Client: The target is 30S ribosomal protein S3 from Gammaproteobacteria, and the binder is a nanobody. Residues are numbered straight along each chain.
Target sequence: MDYLIIGVVSFSGLYFHWWIYRRIQLWVRRDLALSMAGDDPQKRAWMLECLQQATRQKIRKQQLESWLREQSAQWDAGVRR
Starting nanobody, the first baseline: EVQLVESGGGLVQPGGSLRLSCTASGMDSNIVGMGWYRQAPGNQRELAATIFSPYGTYYADSVKGRFTISRDKNTVYLQMNSLKPEDTAVYYCHLFTRGDYGGPKEYWGQGTQVTVSS

Computed backbone of the complex, before any changes:
Amino acid sequence: MDYLIIGVVSFSGLYFHWWIYRRIQLWVRRDLALSMAGDDPQKRAWMLECLQQATRQKIRKQQLESWLREQSAQWDAGVRR
Amino acid sequence: EVQLVESGGGLVQPGGSLRLSCTASGMDSNIVGMGWYRQAPGNQRELAATIFSPYGTYYADSVKGRFTISRDKNTVYLQMNSLKPEDTAVYYCHLFTRGDYGGPKEYWGQGTQVTVSS
């Protein structure tokens, strides 16, 4: 009788779990990039720009950490404070 | 060559306001961050505020809530409200870009004096 109600509840639950999963994945990527920057606010900006660059270059998930570490090293070599 | 042109400094009484501006010209690449450093006599230069592409700002704890940084294309503004004598310093415009080798490249302005005195 109430297949419409069952459908709405099921879809809402799946959408909510997908939404949470997506937020956690975005959070993990951002946290990874910022973990390399420490407390330097300008290096934090650099690492976030690098994360955007990785998305534009479609850097694979498996290679993201190593690519971000290379970007961190480039900051350290180019900007000594 | 990249040139930074600063304006807006001067003498103001405590509690007053100033607005600094800095325009970058000659840029070949996208600016990653723009901001302001300041150096008081006898002190080390410190970061006062910076604004990032695409969507971030940072303020030093000593200026948080009183200074507001904003950016329009290649021009950065620092609105300084409720100025205190300890804000007296030379304010340097600073920006950094992604350089030709993929790493960061920095550019500095000549500095503008801000004096807060009764």
């Amino acid at each position: 009788m109430d297949y419409l109600i069952i459908g709405v509840v099921s879809f809402s639950g799946l959408y909510f779990h997908w939404w949470i999963y997506r937020r956690i994945q975005l959070w993990v990527r951002r946290d990874l990039a910022l973990s390399m920057a420490g407390d330097d606010p300008q290096k934090r900006a650099w690492m976030l720009e690098c994360l955007q660059q990785a998305t534009r270059q479609k850097i694979r998930k498996q290679q993201l950490e190593s690519w971000l570490r290379e970007q961190s090293a480039q900051w350290d070599a180019g900007v000594r404070r | 060559e990249v040139q930074l042109v600063e304006s807006g400094g001067g003498l103001v009484q405590p509690g007053g306001s100033l607005r600094l501006s800095c325009t970058a010209s000659g840029m070949d690449s996208n600016i990653v961050g723009m901001g302001w450093y300041r150096q008081a006599p006898g002190n080390q230069r410190e970061l006062a505020a910076t604004i990032f592409s695409p969507y971030g700002t940072y303020y030093a704890d000593s200026v948080k809530g009183r200074f507001t940084i904003s950016r329009d294309k290649n021009t950065v503004y620092l609105q300084m409200n409720s100025l205190k004598p300890e804000d007296t310093a030379v304010y340097y415009c600073h920006l950094f870009t992604r350089g030709d080798y993929g790493g960061p490249k920095e550019y500095w302005g000549q500095g503008t004096q801000v004096t807060v005195s009764s």

Consultant: Every structure and every binding effect discussed here comes from a structure prediction model and its scoring of the interface; none of it is measured.

Client: I'm worried Y58->F + F96->N + R98->K + G103->N might wreck binding. Should I be? Position 58 is in CDR2, the rest in CDR3.

Consultant: Yes, binding is predicted to worsen, so the baseline stays. In it, the binder's F96 lies against the target's Q42, W46 and W75, while R98 covers W46, pairs with the acidic E49 and hydrogen-bonds to Q71. Y58 rests on P41, and G103 only grazes the target. The candidate has no confidently placed interface, so its new contacts can't be read. Swapping F96 for a small polar residue probably suits the tryptophans poorly, but four edits came together and none can be blamed alone.

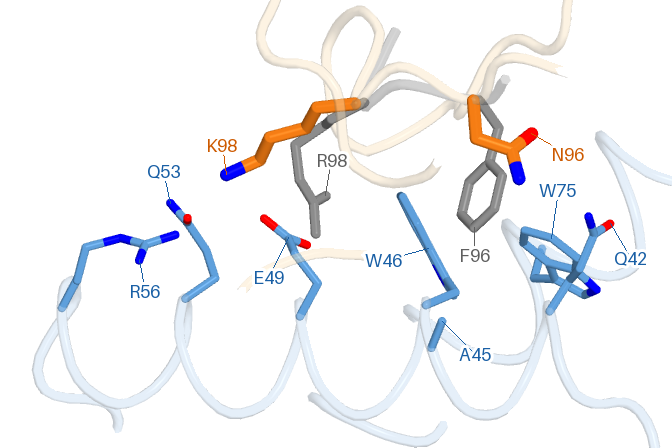
F96->N and R98->K laid onto the earlier design's pose, with old side chains gray, new ones orange and target residues, including W46, E49 and W75, blue. Throughout, dashed lines are the polar contacts of just the one model drawn; only those that persist from model to model count as bonds in the text.

Client: Is the R98->G + G103->D candidate a stronger or weaker binder than the baseline? Both edits are in CDR3.

Consultant: Weaker, by prediction. R98 is the residue that covers the target's W46, pairs with E49 and reaches Q71; G103 has only faint contact with W46 and Q74. Glycine has no side chain to do any of R98's work, which likely hurts, though D103 may contribute too. Again the model finds no placement it trusts. The baseline is unchanged.

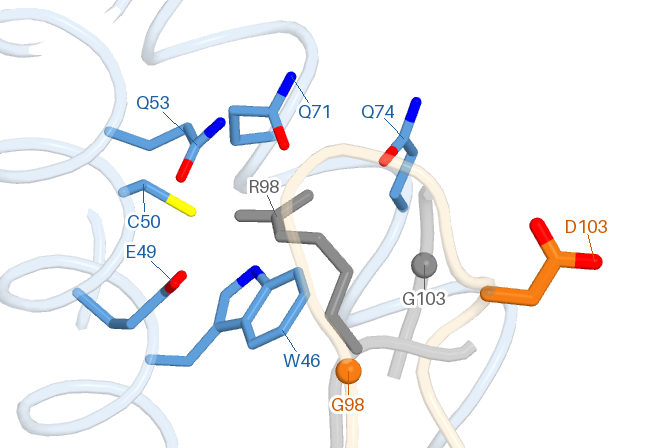
R98->G and G103->D laid onto the earlier design's pose, near the target's W46, E49, Q71 and Q74.

Client: Pick the right word for the binding of P54->L + Y58->D, both in CDR2: stronger or weaker?

Consultant: Stronger, the model predicts, and this candidate becomes the baseline. P54 only brushes the target's Q52, whereas L54 lies against L48, E49 and Q52. Y58 gives up its packing on P41, and D58 merely touches that residue. In CDR1, N30 now contacts and hydrogen-bonds to E49, and V32 reaches A45. The larger greasy contact at 54 plausibly outweighs what is lost at 58, but the two edits aren't separated.

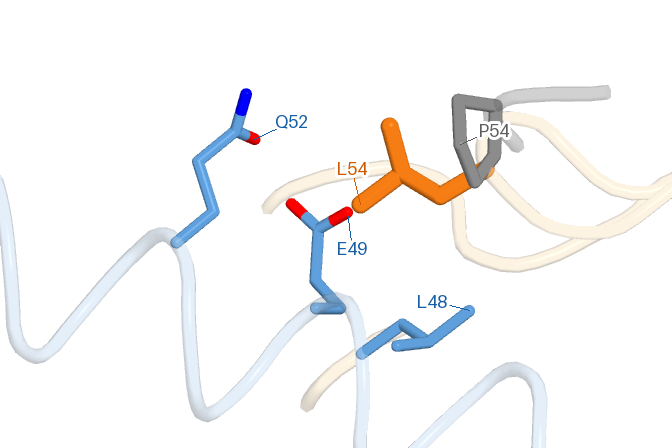
P54->L, with the old binder laid onto the new pose, beside the target's L48, E49 and Q52.

Client: Can Y55->R + F96->G + R98->T be regarded as beneficial for engagement of the target? That's one CDR2 edit and two in CDR3.

Consultant: No, it is predicted to be strongly detrimental, and the baseline holds. Y55 sits on the target's P41, R44, A45 and L48 and hydrogen-bonds to R44. F96 covers Q42, W46 and W75, and R98 contacts W46, E49, Q53, C50 and Q71. All three side chains are replaced at once, and no confident interface remains. Placing a positive charge beside R44 is one likely problem, but the shares can't be divided.

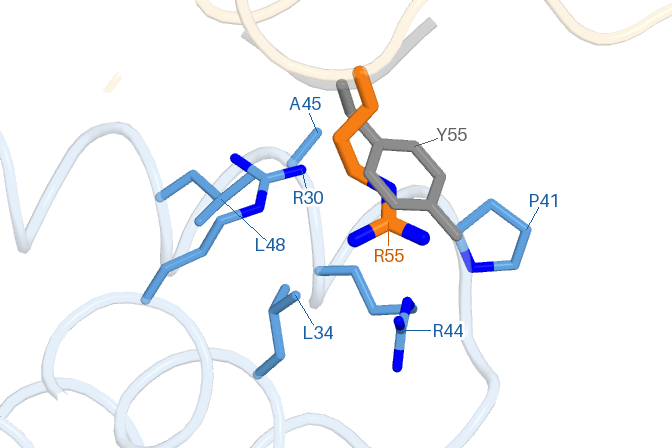
Y55->R laid onto the earlier design's pose, near the target's P41, R44, A45 and L48.

Client: Y101->D, in CDR3: keep or toss, binding-wise?

Consultant: Keep; binding is predicted to improve, and D101 joins the baseline. This is a single edit, so the gain belongs to it, yet neither Y101 nor D101 has a steady contact with the target. Nearby, R98 regains its salt bridge with E49 and packs on Q53, but its backbone hydrogen bond to W46 goes, as do N30's contacts with E49. These mixed changes don't clearly explain the result.

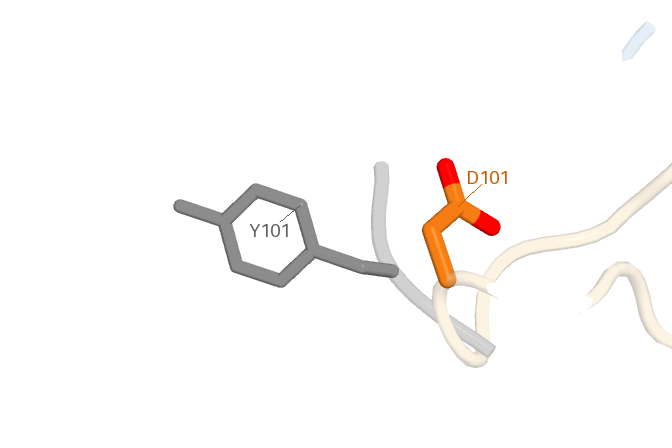
Y101->D in CDR3, with no target residue close enough to be drawn.

Client: I'm worried Y55->Q + D58->N + G102->E + E106->H might wreck binding. Should I be? The first two are in CDR2, the others in CDR3.

Consultant: Yes, binding is predicted to worsen, and the baseline stays. Q55 keeps only L48 of Y55's four packing partners and loses the hydrogen bond to R44. N58 still rests on P41, E102 just grazes Q74, and H106 gains contact with W75. R98 trades its salt bridge with E49 for a hydrogen bond to Q71. Losing the aromatic ring at 55 is the likeliest cost, though the other edits may share it.

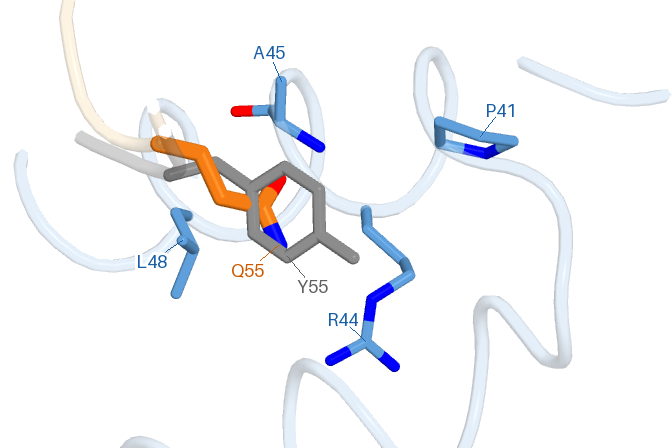
Y55->Q beside the target's P41, R44, A45 and L48.

Client: Is the F52->Q + L54->I + G102->K + K105->E candidate a stronger or weaker binder than the baseline? Positions 52 and 54 are in CDR2, 102 and 105 in CDR3.

Consultant: Much weaker, according to the model. F52 covers the target's P41, Q42 and A45, and L54 lies on L48 and Q52. G102 makes only slight contact, and K105 none that is steady. The candidate's interface isn't confidently placed. Polar Q52 is probably a poor match for P41 and A45, but four edits are entangled here. The baseline is kept.

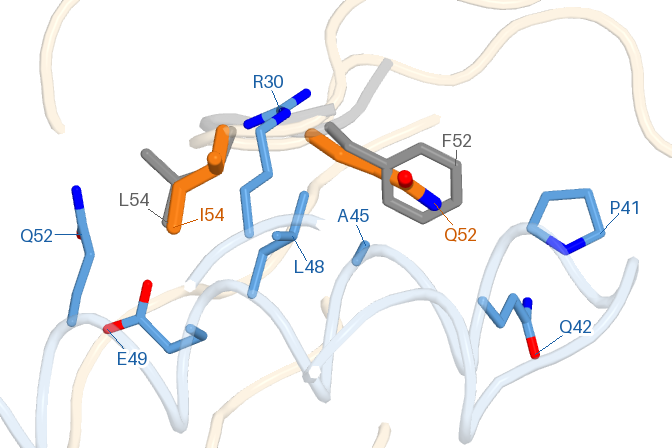
L54->I and F52->Q near the target's P41, A45, L48 and Q52.

Client: Pick the right word for the binding of L54->P + Y55->S + R98->L + G102->A: stronger or weaker? Again, two edits fall in CDR2 and two in CDR3.

Consultant: Weaker, and by a large predicted margin, so nothing carries forward. L54 packs on the target's L48 and Q52, Y55 on P41, R44, A45 and L48, and R98 bridges W46, Q53 and E49. G102 has little contact to lose. No reliable new interface appears. The candidate shrinks two greasy contacts and removes a charge in one step, which plausibly explains the size of the drop but not which edit matters most.

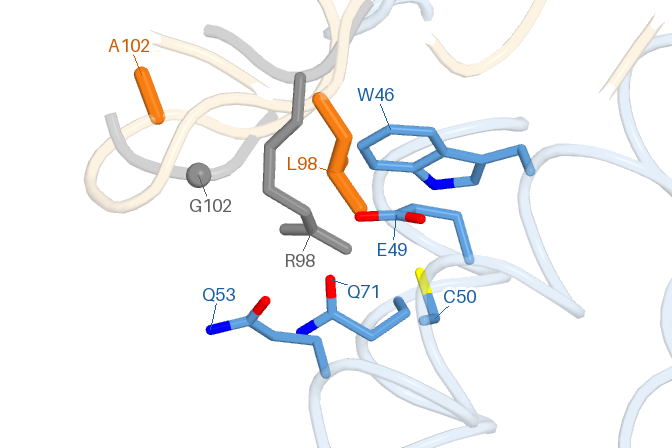
R98->L and G102->A laid onto the earlier design's pose, near the target's W46, E49, Q53 and Q71.

Client: Can F52->Y + F96->L + K105->A be regarded as beneficial for engagement of the target? One edit is in CDR2, two are in CDR3.

Consultant: Yes, it is predicted to be beneficial, and all three edits enter the baseline. Y52 keeps F52's contacts with P41, Q42 and A45. L96 narrows its packing to W75, while A105 now lies against R80. D101 forms a salt bridge with R80, and the backbone of P104 hydrogen-bonds to R80's backbone. R98 swaps E49 and Q53 for Q71. Removing K105's positive charge near the basic R80 may help, but the edits aren't isolated.

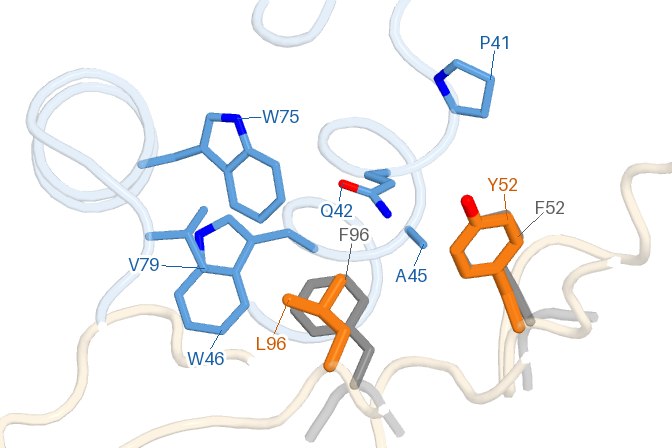
F52->Y and F96->L beside the target's P41, Q42, A45 and W75.

Client: V32->I in CDR1 + R98->M in CDR3: keep or toss, binding-wise?

Consultant: Toss; binding is predicted to worsen. I32 keeps V32's contacts with the target's A45, W46 and E49. M98 still covers W46 but loses R98's hydrogen bond to Q71, and D58 regains packing on P41. The missing polar contact at 98 is the clearest difference, so it is the likelier cause, without being proven. The baseline remains as it was.

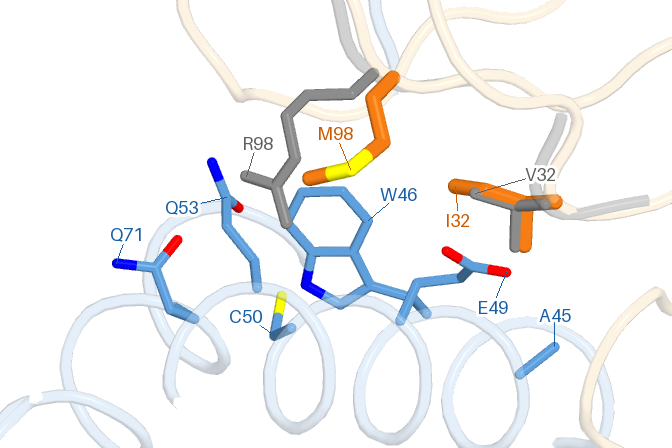
V32->I and R98->M near the target's A45, W46, E49 and Q71.

Client: I'm worried N30->T + T97->V + G99->S + G103->S might wreck binding. Should I be? Position 30 is in CDR1, and the others are in CDR3.

Consultant: No, it is predicted to enhance it, and this candidate becomes the baseline. T30 now packs on the target's E49, where N30 only skimmed it. S99 and S103 each hydrogen-bond to R80, which neither glycine did. V97 barely contacts W46, just as T97 did, and R98 regains Q53. The new polar contacts to R80 probably help, but four edits share the credit.

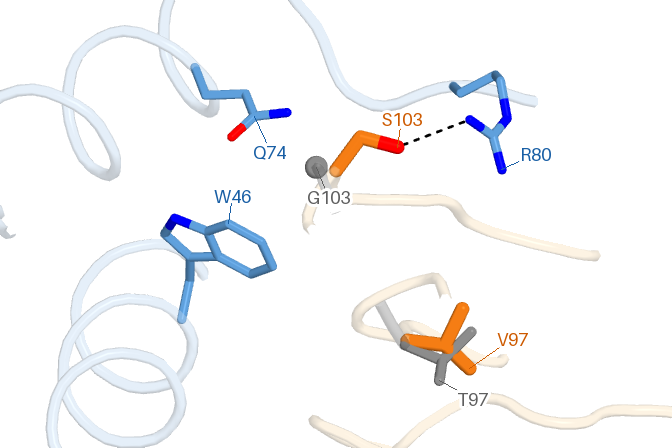
G103->S and T97->V near the target's W46, Q74 and R80.

Client: Is the S29->G + R98->L + S103->N + A105->L candidate a stronger or weaker binder than the baseline? The first edit is in CDR1, the rest in CDR3.

Consultant: Far weaker, by prediction. L98 packs on W46, E49 and C50 but no longer reaches Q53 or Q71. N103 loses the hydrogen bond to R80, and L105 loses A105's contact there. D101's salt bridge and P104's backbone bond to R80 vanish too, as does T30's packing on E49. Position 29 touches nothing either way. The hold on R80 comes apart, a likely reason, though no one edit is singled out. The baseline stands.

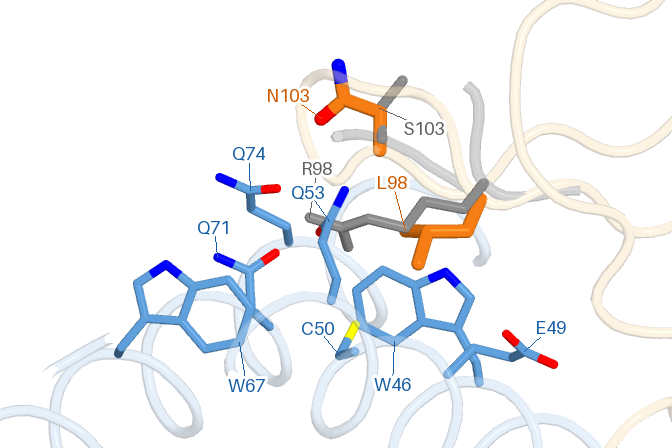
R98->L and S103->N near the target's W46, E49, Q71 and Q74.

Client: Pick the right word for the binding of Y55->L in CDR2 + P104->F in CDR3: stronger or weaker?

Consultant: Weaker, with a large predicted loss. L55 keeps all of Y55's packing, on P41, R44, A45 and L48, but can't make the hydrogen bond to R44. F104 still covers W46, W75 and V79 and adds G78, yet loses Q74 and the backbone bond to R80. D101 and S103 also let go of R80, and T30 leaves E49. Greasy contact alone apparently doesn't make up for those polar losses. The two edits can't be told apart, and the baseline is retained.

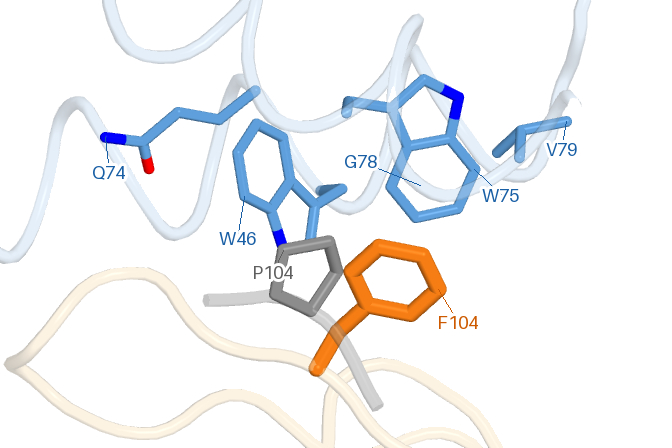
P104->F beside the target's W46, W75, G78 and V79.

Client: Can T30->H in CDR1 + S103->W in CDR3 be regarded as beneficial for engagement of the target?

Consultant: No, it is predicted to be inconsequential, about level with the baseline, which therefore stays. H30 gives up T30's packing on the target's E49 and barely meets R56. W103 loses the hydrogen bond to R80 but spreads over Q74, A77 and R80, and D58 packs on P41. Broader aromatic contact may offset the lost polar one.

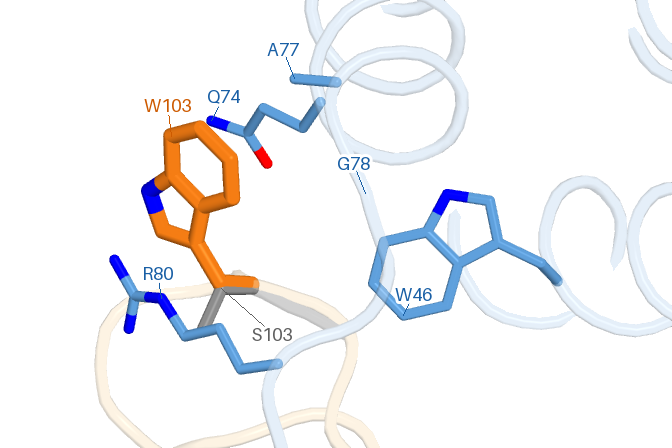
S103->W beside the target's Q74, A77 and R80.

Client: Y52->F in CDR2 + A105->T + E106->D in CDR3: keep or toss, binding-wise?

Consultant: Toss; binding is predicted to worsen, and the baseline keeps its place. F52 holds the same contacts as Y52. T105 loses R80. E106 packs on V79 and R81, pairs with R81 and bonds to R80 through the backbone; D106 has just a salt bridge with R80. D101 and S103 lose their R80 contacts as well. The shorter acid at 106 is a plausible cause, but the edits are bundled.

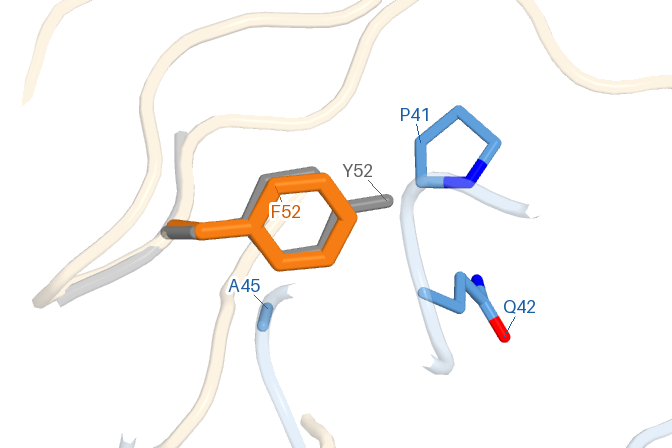
Y52->F beside the target's P41, Q42 and A45.

Client: I'm worried S53->T + V97->I + S99->A + D101->S might wreck binding. Should I be? Only position 53 is in CDR2; the others are in CDR3.

Consultant: Yes, binding is predicted to worsen greatly. A99 can't make S99's hydrogen bond to R80, and S101 can't make D101's salt bridge to it. S103, P104 and A105 lose their listed contacts with R80 too. T53 has no steady contact and I97 only a faint one with W46, both as before. Losing the negative charge at 101 probably matters, though S99->A may matter as much. The baseline doesn't move.

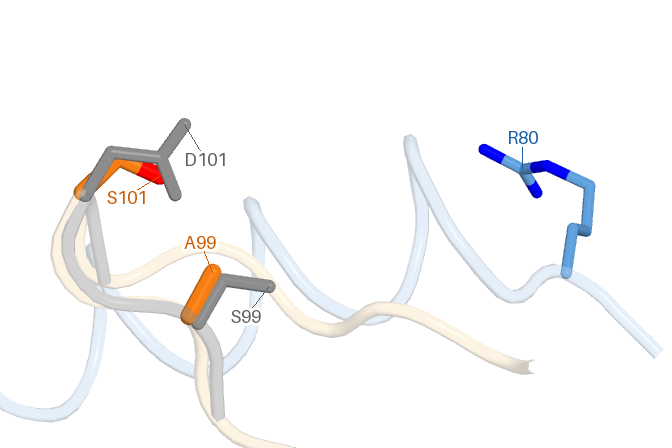
D101->S and S99->A near the target's R80.

Client: Is the R98->P + S99->G + A105->L candidate a stronger or weaker binder than the baseline? All three edits are in CDR3.

Consultant: Much weaker, the model predicts. P98 keeps W46 but loses Q53 and Q71. G99 drops the hydrogen bond to R80, and L105 leaves R80 for a faint touch on R81. Y37 also loses its bond to Q42, and T30 its packing on E49. There are gains: Y52 bonds to Q42's backbone, L96 packs on Q42, and D58 on P41. They evidently don't compensate for the lost polar contacts, whichever edit is most to blame. The baseline is unchanged.

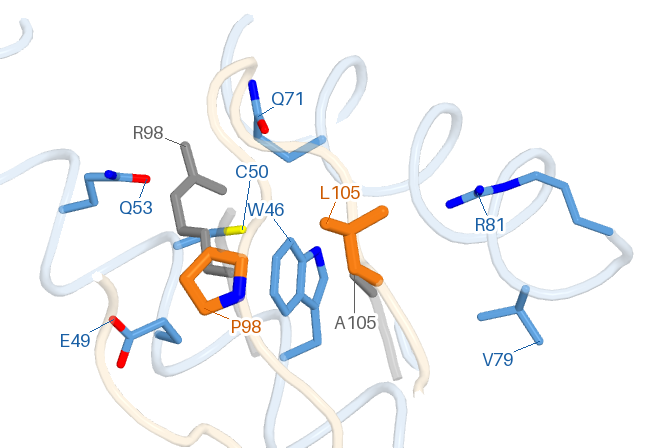
R98->P and A105->L near the target's W46, Q53, Q71 and R81.

Client: Pick the right word for the binding of S103->P + A105->K, both in CDR3: stronger or weaker?

Consultant: Weaker, again by a large predicted margin. S103 hydrogen-bonds to the target's R80, and A105 packs on it. Proline has no hydroxyl to offer, and lysine brings a positive charge towards an arginine, so both changes look unfavorable. The model can't place the candidate's interface confidently, and the edits aren't separated. The baseline remains.

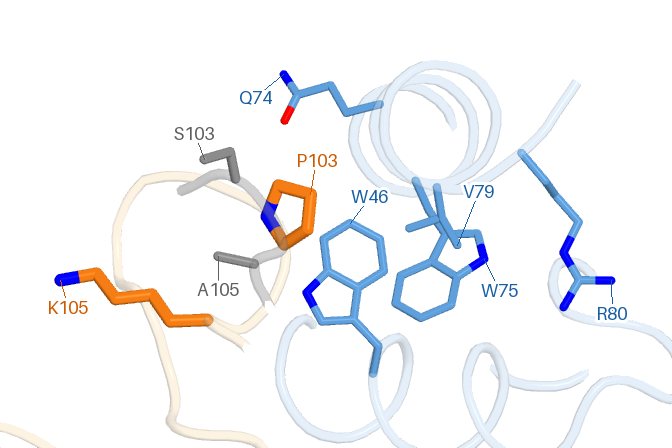
S103->P and A105->K near the target's W75, V79 and R80.

Client: Can Y55->F in CDR2 + L96->G + G102->S in CDR3 be regarded as beneficial for engagement of the target?

Consultant: No, it is predicted to be highly detrimental. F55 retains a ring but lacks the hydroxyl that lets Y55 hydrogen-bond to R44. G96 has no side chain to cover W75 as L96 does, and G102 has only faint contacts to begin with. No trustworthy interface emerges. Losing L96's greasy surface is a likely contributor, alongside the change at 55.

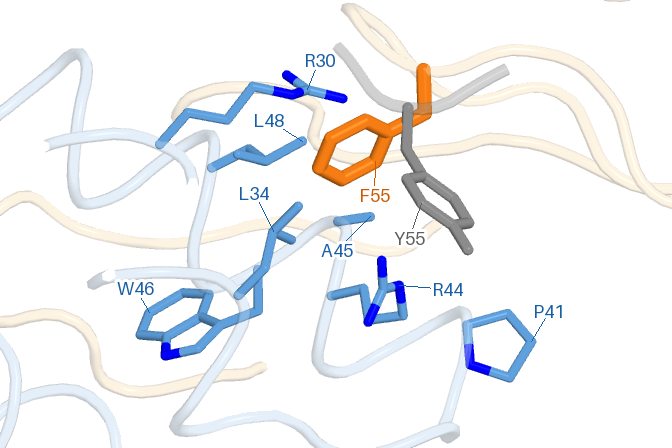
Y55->F laid onto the earlier design's pose, near the target's P41, R44, A45 and L48.

Client: So which design finishes best?

Consultant: The baseline set by N30->T + T97->V + G99->S + G103->S, which also carries P54->L, Y58->D, Y101->D, F52->Y, F96->L and K105->A. It is predicted to bind far better than the start, with moderate confidence in its interface.
Final sequence: EVQLVESGGGLVQPGGSLRLSCTASGMDSTIVGMGWYRQAPGNQRELAATIYSLYGTDYADSVKGRFTISRDKNTVYLQMNSLKPEDTAVYYCHLLVRSDDGSPAEYWGQGTQVTVSS

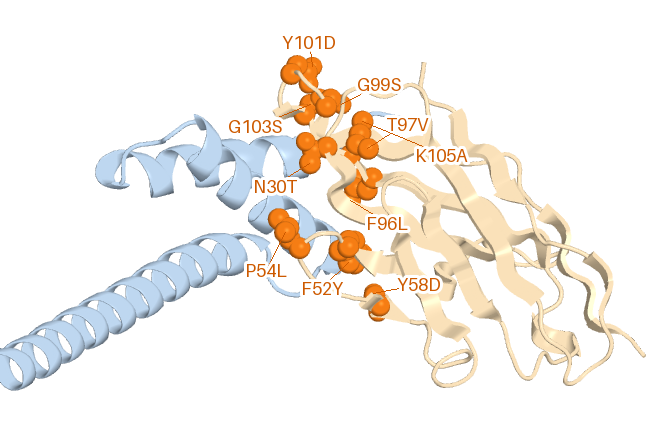
The whole final complex, with the target pale blue, the binder pale orange and the side chains that differ from the start as orange spheres.

Client: What does this target want from a binder?

Consultant: The predictions favor three kinds of contact. Around P41, A45 and L48, they favor an aromatic residue at 52, leucine at 54 and tyrosine at 55. Every replacement tried at 55 sits in a losing candidate, even leucine, which keeps the packing.

Around W46 and W75, they favor a greasy residue at 96, proline at 104 and arginine at 98, which adds polar reach to Q53 and Q71. All substitutes at 98 lose, lysine included, but always alongside other edits.

At the basic end, R80 and R81, they favor acids at 101 and 106, serine at 99 and 103, and small, uncharged alanine at 105. Only Y101->D is tested alone; tryptophan at 103 comes out level, paired with T30->H.

What to avoid, with the same caution about bundled edits: glycine or small polar residues at 96, loss of the arginine at 98, positive charge at 105, and any change that loosens several contacts with R80 at once.